# Substitutions in a helical minibinder against FabZ

The target was the 3-hydroxyacyl-[acyl-carrier-protein] dehydratase FabZ from Planctomycetota: MRFELIDRVIELEENNIRALKTVTSAEEYLGDHFPGFPVLPGVMMLETLVQAGRKLTDALPQSPTMPLVVKEVRNLKYGNMVKPGQTLEVEVTLKKAEQDKYDFTGVGTVDGQVAVKGRFTLIPLDQAE

The starting design was a 63-residue minibinder: GVKELIEEIKKLKEKRPDKYPYLARLMILEAYSSSKDPEDRKILKELNKEVIKEILEKYKKNQ

Computed backbone of the complex, before any changes:
């Protein structure tokens, strides 16, 4: 991964991870440099869930050697905006792992309110279509 | 719409090549997950294929 969003891992269990991301204006708000990026804050929140999921798979006994990429995103919903200076807390759960395909649920909150939630699947990069 | 997304991805590629293929893929997948228009979904699938090739190229260069 070319850029890291996770600032701190709070808990790491066999099928669950909780982590924090403090949002800064310089990187997370590409819209400030490119007018017309209305979904960039959402994309950064989604990427934070994905990176937490990747950290969870990296901790598995048989973690994959090929980098994992997102294959599919489902049931994606955004709630509150996360502003610069706020901290996004993410919790990602591994629901299924078969044949190097990893299925997750994730939720991100700010001040106890949902900012993002959804499901996503990671697969090895060399199997991505 | 999809045309606006394509323009945003082009700007992202020009201004932030370090983030481009990974972030563009998420932008495409996000749009695909929320779209019900068959034509938009077809275009998004084609864009996804192009971006995946660039991710593979970057990975091979870093080997």
């Amino acid at each position: 991964m070319r850029f890291e969003l996770i600032d701190r891992v709070i808990e790491l269990e066999e099928n669950n991870i909780r982590a924090l991301k403090t949002v800064t204006s310089a990187e997370e708000y590409l819209g400030d440099h490119f007018p017309g990026f209305p979904v960039l804050p959402g994309v950064m929140m989604l990427e934070t869930l994905v990176q937490a999921g990747r950290k969870l798979t990296d901790a598995l006994p048989q973690s994959p050697t090929m980098p994992l990429v997102v294959k599919e995103v489902r049931n994606l919903k955004y709630g509150n905006m996360v502003k610069p200076g706020q901290t996004l807390e993410v919790e990602v759960t591994l629901k299924k792992a078969e044949q190097d395909k990893y299925d997750f649920t994730g939720v991100g909150t700010v001040d106890g309110q949902v900012a993002v939630k959804g499901r996503f699947t990671l697969i090895p990069l060399d199997q991505a279509e | 719409g999809v045309k606006e997304l394509i323009e945003e991805i082009k700007k992202l590629k020009e201004k932030r090549p370090d983030k481009y293929p990974y972030l563009a893929r998420l932008m495409i997948l996000e749009a695909y997950s929320s779209s019900k228009d068959p034509e938009d979904r077809k275009i998004l699938k084609e864009l996804n294929k192009e971006v995946i090739k660039e991710i593979l190229e970057k990975y091979k260069k870093n080997q």

The site on FabZ combined a largely nonpolar helical surface (Val43, Met44, Leu46, Glu47, Val50) with a strand running from Val69 to Arg74. The binder's second helix lay across both, while its third met target Met66, Pro67 and the C-terminal residues Leu125 to Glu129. All structures and binding outcomes were computed predictions, not measurements. Each mutant was compared with the best design so far, termed the template.

## R16K

Binder Arg16, in a loop, rested against target Leu30. Substituting lysine left predicted affinity essentially level, and the template stood. Lys16 met target Phe34 instead, apparently trading one contact for a comparable one.

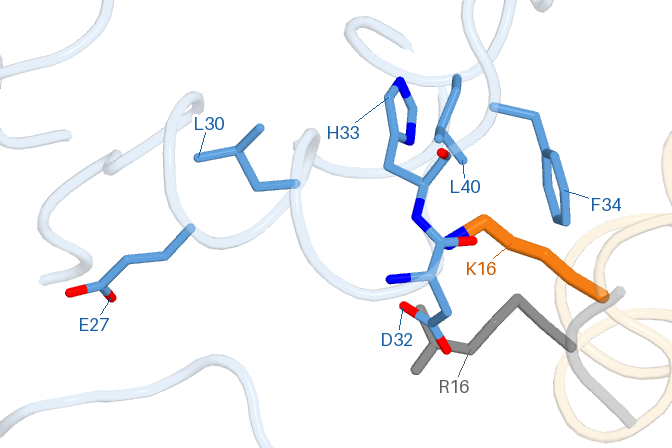
R16K, with the old side chain gray, the new one orange and target residues, including Leu30 and Phe34, blue. Each close-up shows one of several predicted models, with close polar atoms joined by dashes; some don't hold up in repeat predictions, and the text doesn't count them.

## E30G

Glu30, in the binder's second helix, contacted target Leu76 and Tyr78, hydrogen-bonding to the latter. Glycine was predicted to strengthen binding, and this mutant became the template. Gly30 only grazed Leu76, while binder Tyr22 gained contact with target Phe3. Accommodating and desolvating the carboxylate may have cost more than its hydrogen bond returned.

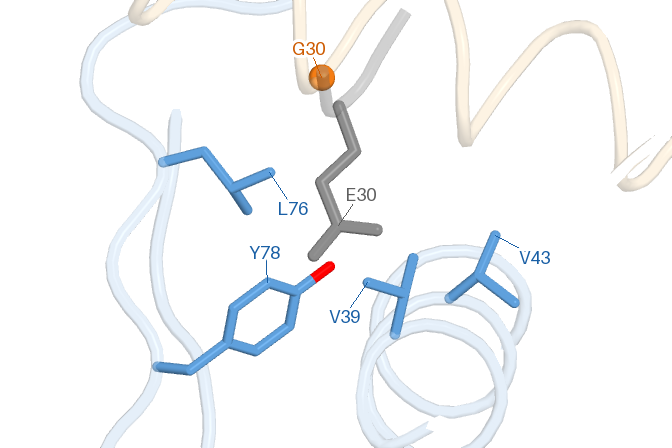
E30G beside target Leu76 and Tyr78.

## R25N

In the same helix, Arg25 hydrogen-bonded to the backbone of target Val70. Predicted affinity rose with asparagine, which was carried forward. Asn25 scarcely reached Val70, but binder Leu26, Leu29 and Ile52 gained contacts with target Val50, Lys71 and Val69, respectively. The shorter side chain probably let these nonpolar residues settle closer.

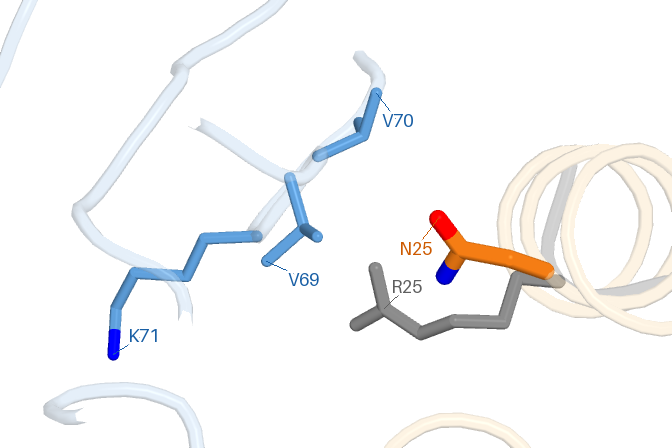
R25N along target Val69, Val70 and Lys71.

## M27V

Valine replaced binder Met27, which lay against target Val43. The mutant scored below the template. Val27 kept that contact and added target Phe37, but binder Tyr22 lost target Phe3. A β-branched residue may have suited the second helix less well than flexible methionine.

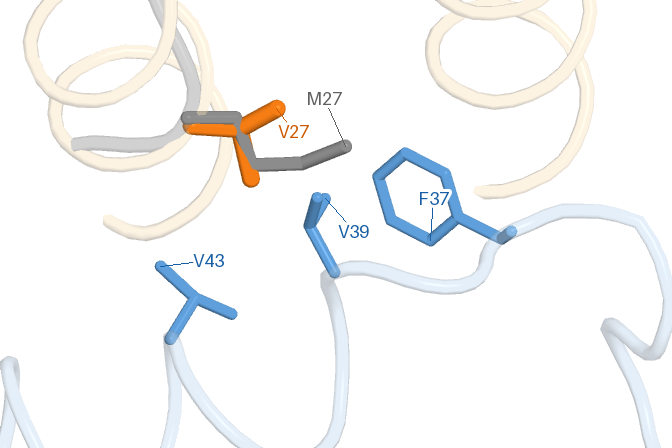
M27V near target Phe37, Val39 and Val43.

## K19E

Lys19, early in the second helix, touched target Phe3 and formed a salt bridge with target Glu28. Reversing its charge made little difference to predicted affinity, and lysine stayed. Glu19 lost the bridge but still met Phe3, suggesting that the ion pair was dispensable.

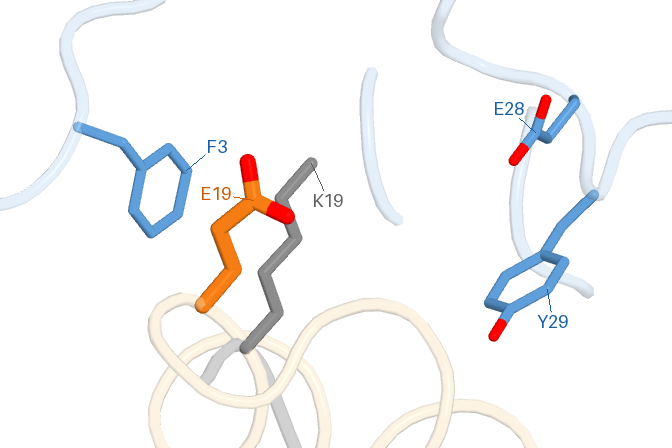
K19E with target Phe3, Glu28 and Tyr29.

## S33K

Lysine was substituted for Ser33, a second-helix residue that lightly brushed target Val73 and Leu76. Predicted affinity fell sharply. Lys33 made only marginal contact with target Glu72, Val73 and Arg74, and binder Leu26 lost target Val50. A long cation near Arg74 may have disturbed the seating of the helix.

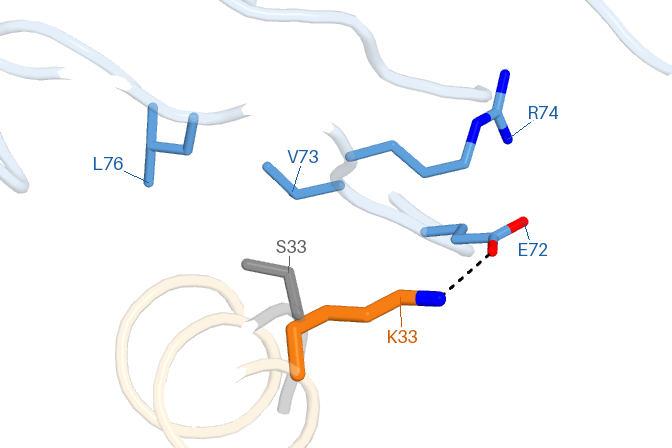
S33K facing target Glu72, Val73, Arg74 and Leu76.

## I52A

In the binder's third helix, Ile52 packed against target Val69 and Ala128. Truncation to alanine was predicted to weaken binding greatly. Ala52 hardly reached Ala128, and binder Leu26 parted from target Val50, so the missing bulk probably loosened packing beyond this position.

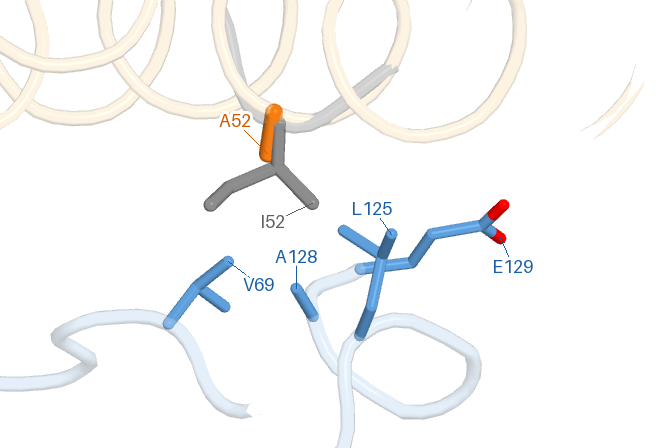
I52A near target Val69 and Ala128.

## R16Y

In this template, binder Arg16 only skimmed target Glu28. With tyrosine in its place, predicted affinity decreased. The ring made slight contact with target Leu30, while binder Tyr22 lost target Arg2 and Phe3, and binder Leu23 lost target Glu47. Unlike flexible lysine, it may have displaced the adjoining helix.

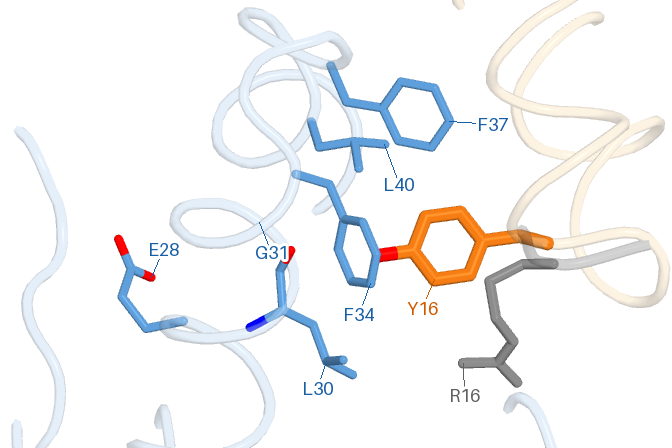
R16Y among target Glu28, Leu30 and Phe34.

## I52V

Binder Ile52, the partner of target Val69 and Ala128, was next shortened to valine. This mutant scored level with the template, which was retained. Val52 lost Val69 but held Ala128, suggesting that a branched side chain supplied bulk that alanine lacked.

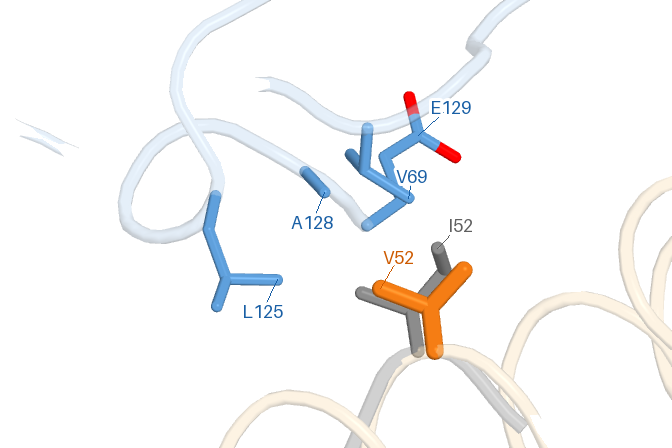
I52V with target Val69, Leu125 and Ala128.

## Y22W

Tyr22, in the second helix, lay against target Met1, Arg2 and Phe3. Tryptophan produced no clear change in predicted binding and was not adopted. It contacted target Met1, Arg2 and Val69 and hydrogen-bonded to the Met1 backbone. These gains were perhaps offset by losing Phe3 and by binder Leu29 leaving target Val73.

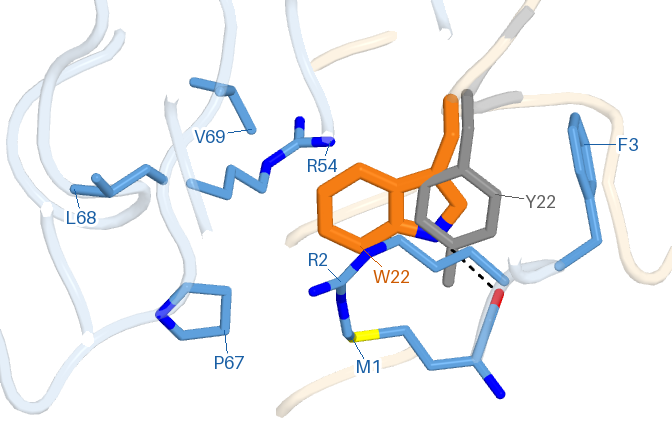
Y22W beside target Met1, Arg2, Phe3 and Val69.

## L26Y

Binder Leu26 sat among target Val43, Leu46, Glu47, Val50 and Val70. The tyrosine mutant scored far below the template. Tyr26 kept these partners and hydrogen-bonded to Glu47, but binder Tyr22 and Leu23 lost target Phe3, and Leu23 also lost target Met44. The ring probably wedged the helix outward.

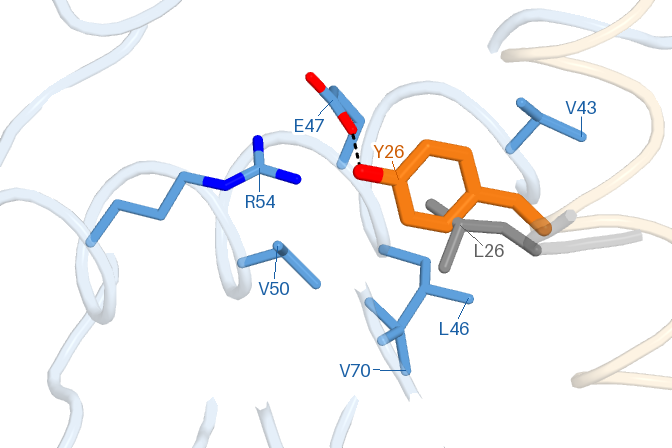
L26Y amid target Val43, Leu46, Glu47, Val50 and Val70.

## L56K

Leu56, in the third helix, contacted target Leu125. Predicted affinity increased with lysine, giving a new template. Lys56 preserved that contact and hydrogen-bonded to the backbone of target Ala128, while binder Ile52 shifted from target Val69 to Glu129. Lysine's methylene chain seemingly stood in for leucine while its amine added a polar anchor.

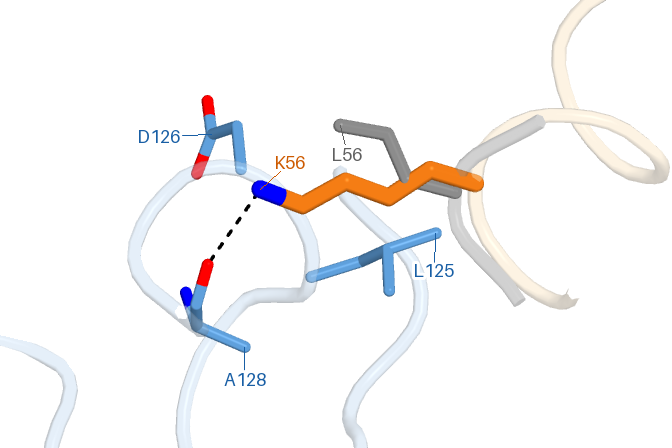
L56K alongside target Leu125, Asp126 and Ala128.

## N25R

Binder Asn25, in faint contact with target Val70, was returned to arginine. The reversion was predicted to weaken binding. The hydrogen bond to the Val70 backbone reappeared, but binder Leu26 and Leu29 lost target Val50 and Lys71, respectively. This mirrored R25N and implied that neighbouring packing outweighed the bond.

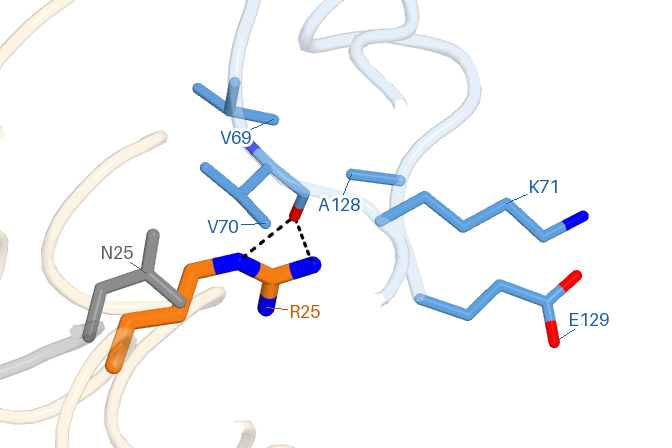
N25R next to target Val69, Val70 and Lys71.

## K11M

Lys11, in the binder's first helix, leaned on target Leu30. Predicted affinity held steady with methionine, and the template was unchanged. Met11 merely grazed target His33, though new contacts from binder Leu12 to target Tyr29 and binder Leu23 to target Val43 may have compensated.

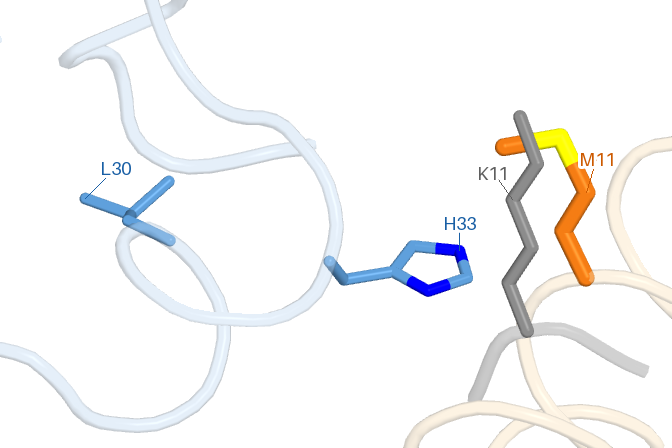
K11M near target Leu30 and His33.

## K19I

Isoleucine replaced binder Lys19 against target Phe3. The mutant scored about the same as the template and was not kept. Like lysine and glutamate, Ile19 contacted Phe3, which apparently accepted aliphatic carbons regardless of charge.

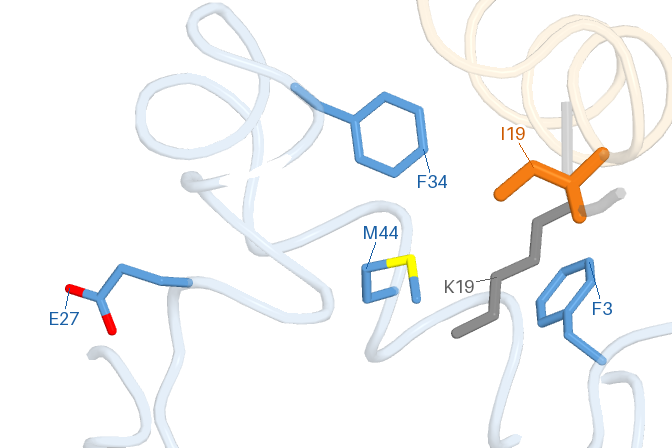
K19I with target Phe3, Phe34 and Met44.

## L12G

Leu12, in the first helix, packed against target Leu30. On substitution with glycine, predicted affinity fell. Gly12 had no persistent target contact, and its flexibility may also have destabilized the helix.

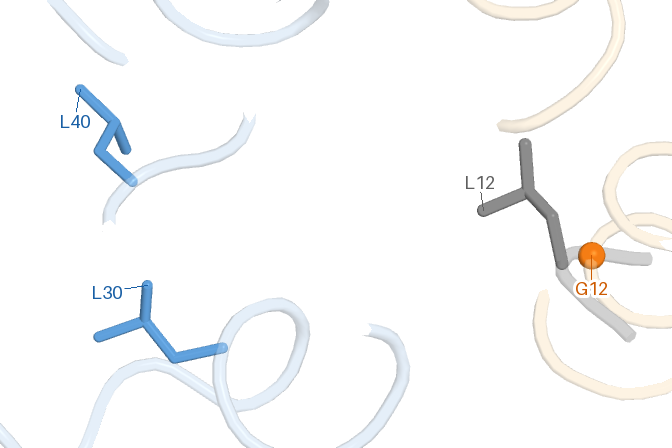
L12G beside target Leu30 and Leu40.

## L26F

Phenylalanine replaced binder Leu26 between the target's Val43–Val50 helical surface and Val70. A large decrease in predicted affinity followed. Phe26 lost Val43, binder Leu23 lost target Met44 and Glu47, and binder Leu29 lost target Lys71. Together with L26Y, this pointed to the aromatic ring, rather than the hydroxyl, as the likely obstacle.

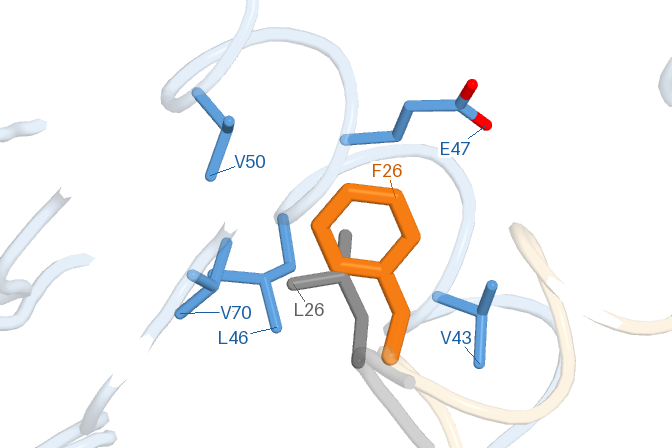
L26F among target Val43, Leu46, Val50 and Val70.

## L26K

Binder Leu26, whose otherwise nonpolar partners included target Glu47, was changed to lysine. Predicted binding was little altered, and leucine remained. Lys26 kept target Leu46, Val50 and Val70 and formed a salt bridge with Glu47. Its flexible chain probably fitted where rings could not, with the ion pair offsetting the cost of burying a charge.

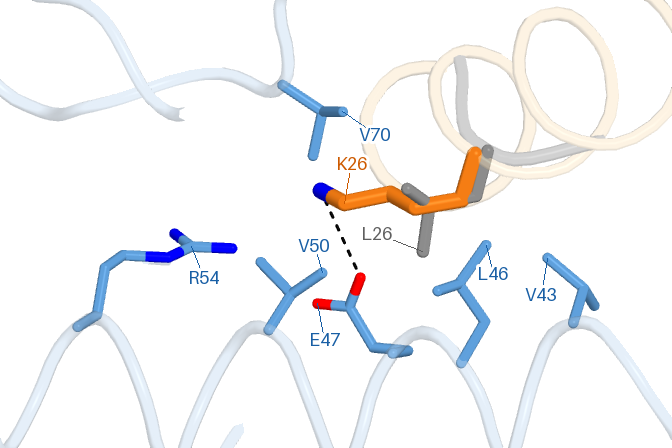
L26K with target Leu46, Glu47, Val50 and Val70.

## The design carrying R25N, E30G and L56K

The best design scored far above the start and had a confidently predicted interface: GVKELIEEIKKLKEKRPDKYPYLANLMILGAYSSSKDPEDRKILKELNKEVIKEIKEKYKKNQ

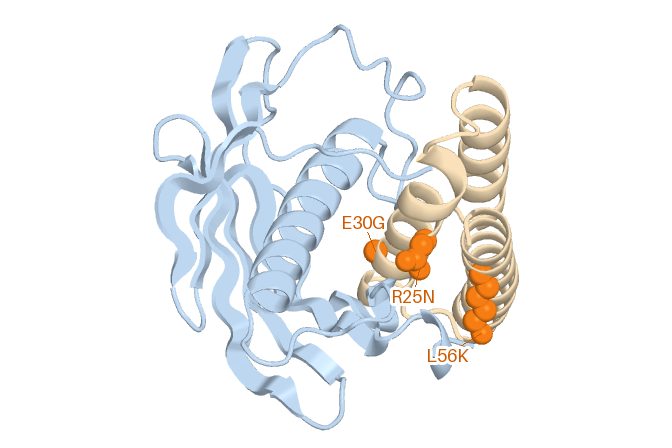
The final complex, with the target pale blue, the binder pale orange and side chains differing from the start as orange spheres.

In the modelled complex, the second helix carried the centre of the interface. Binder Leu26 filled the space between the target's helix and Val70, flanked by Leu23 on target Phe3, Met44 and Glu47, Met27 on target Val43, and Leu29 on the strand. Binder Tyr22 covered the target's N-terminus, while binder Ile52, Ile55, Lys56 and Tyr59 held its C-terminal segment.

The predictions favored leucine or lysine at binder position 26, methionine over valine at 27, and compact residues along the strand: Asn25, Gly30 and Ser33. They also favored leucine over glycine at 12, isoleucine or valine at 52, and lysine at 56, whereas positions 11, 19 and 22 tolerated the substitutions tried. They disfavored aromatic rings at 26 and 16, arginine at 25, lysine at 33 and alanine at 52. Overall, a hydrogen bond appeared worthwhile only when the packing around position 26 was preserved.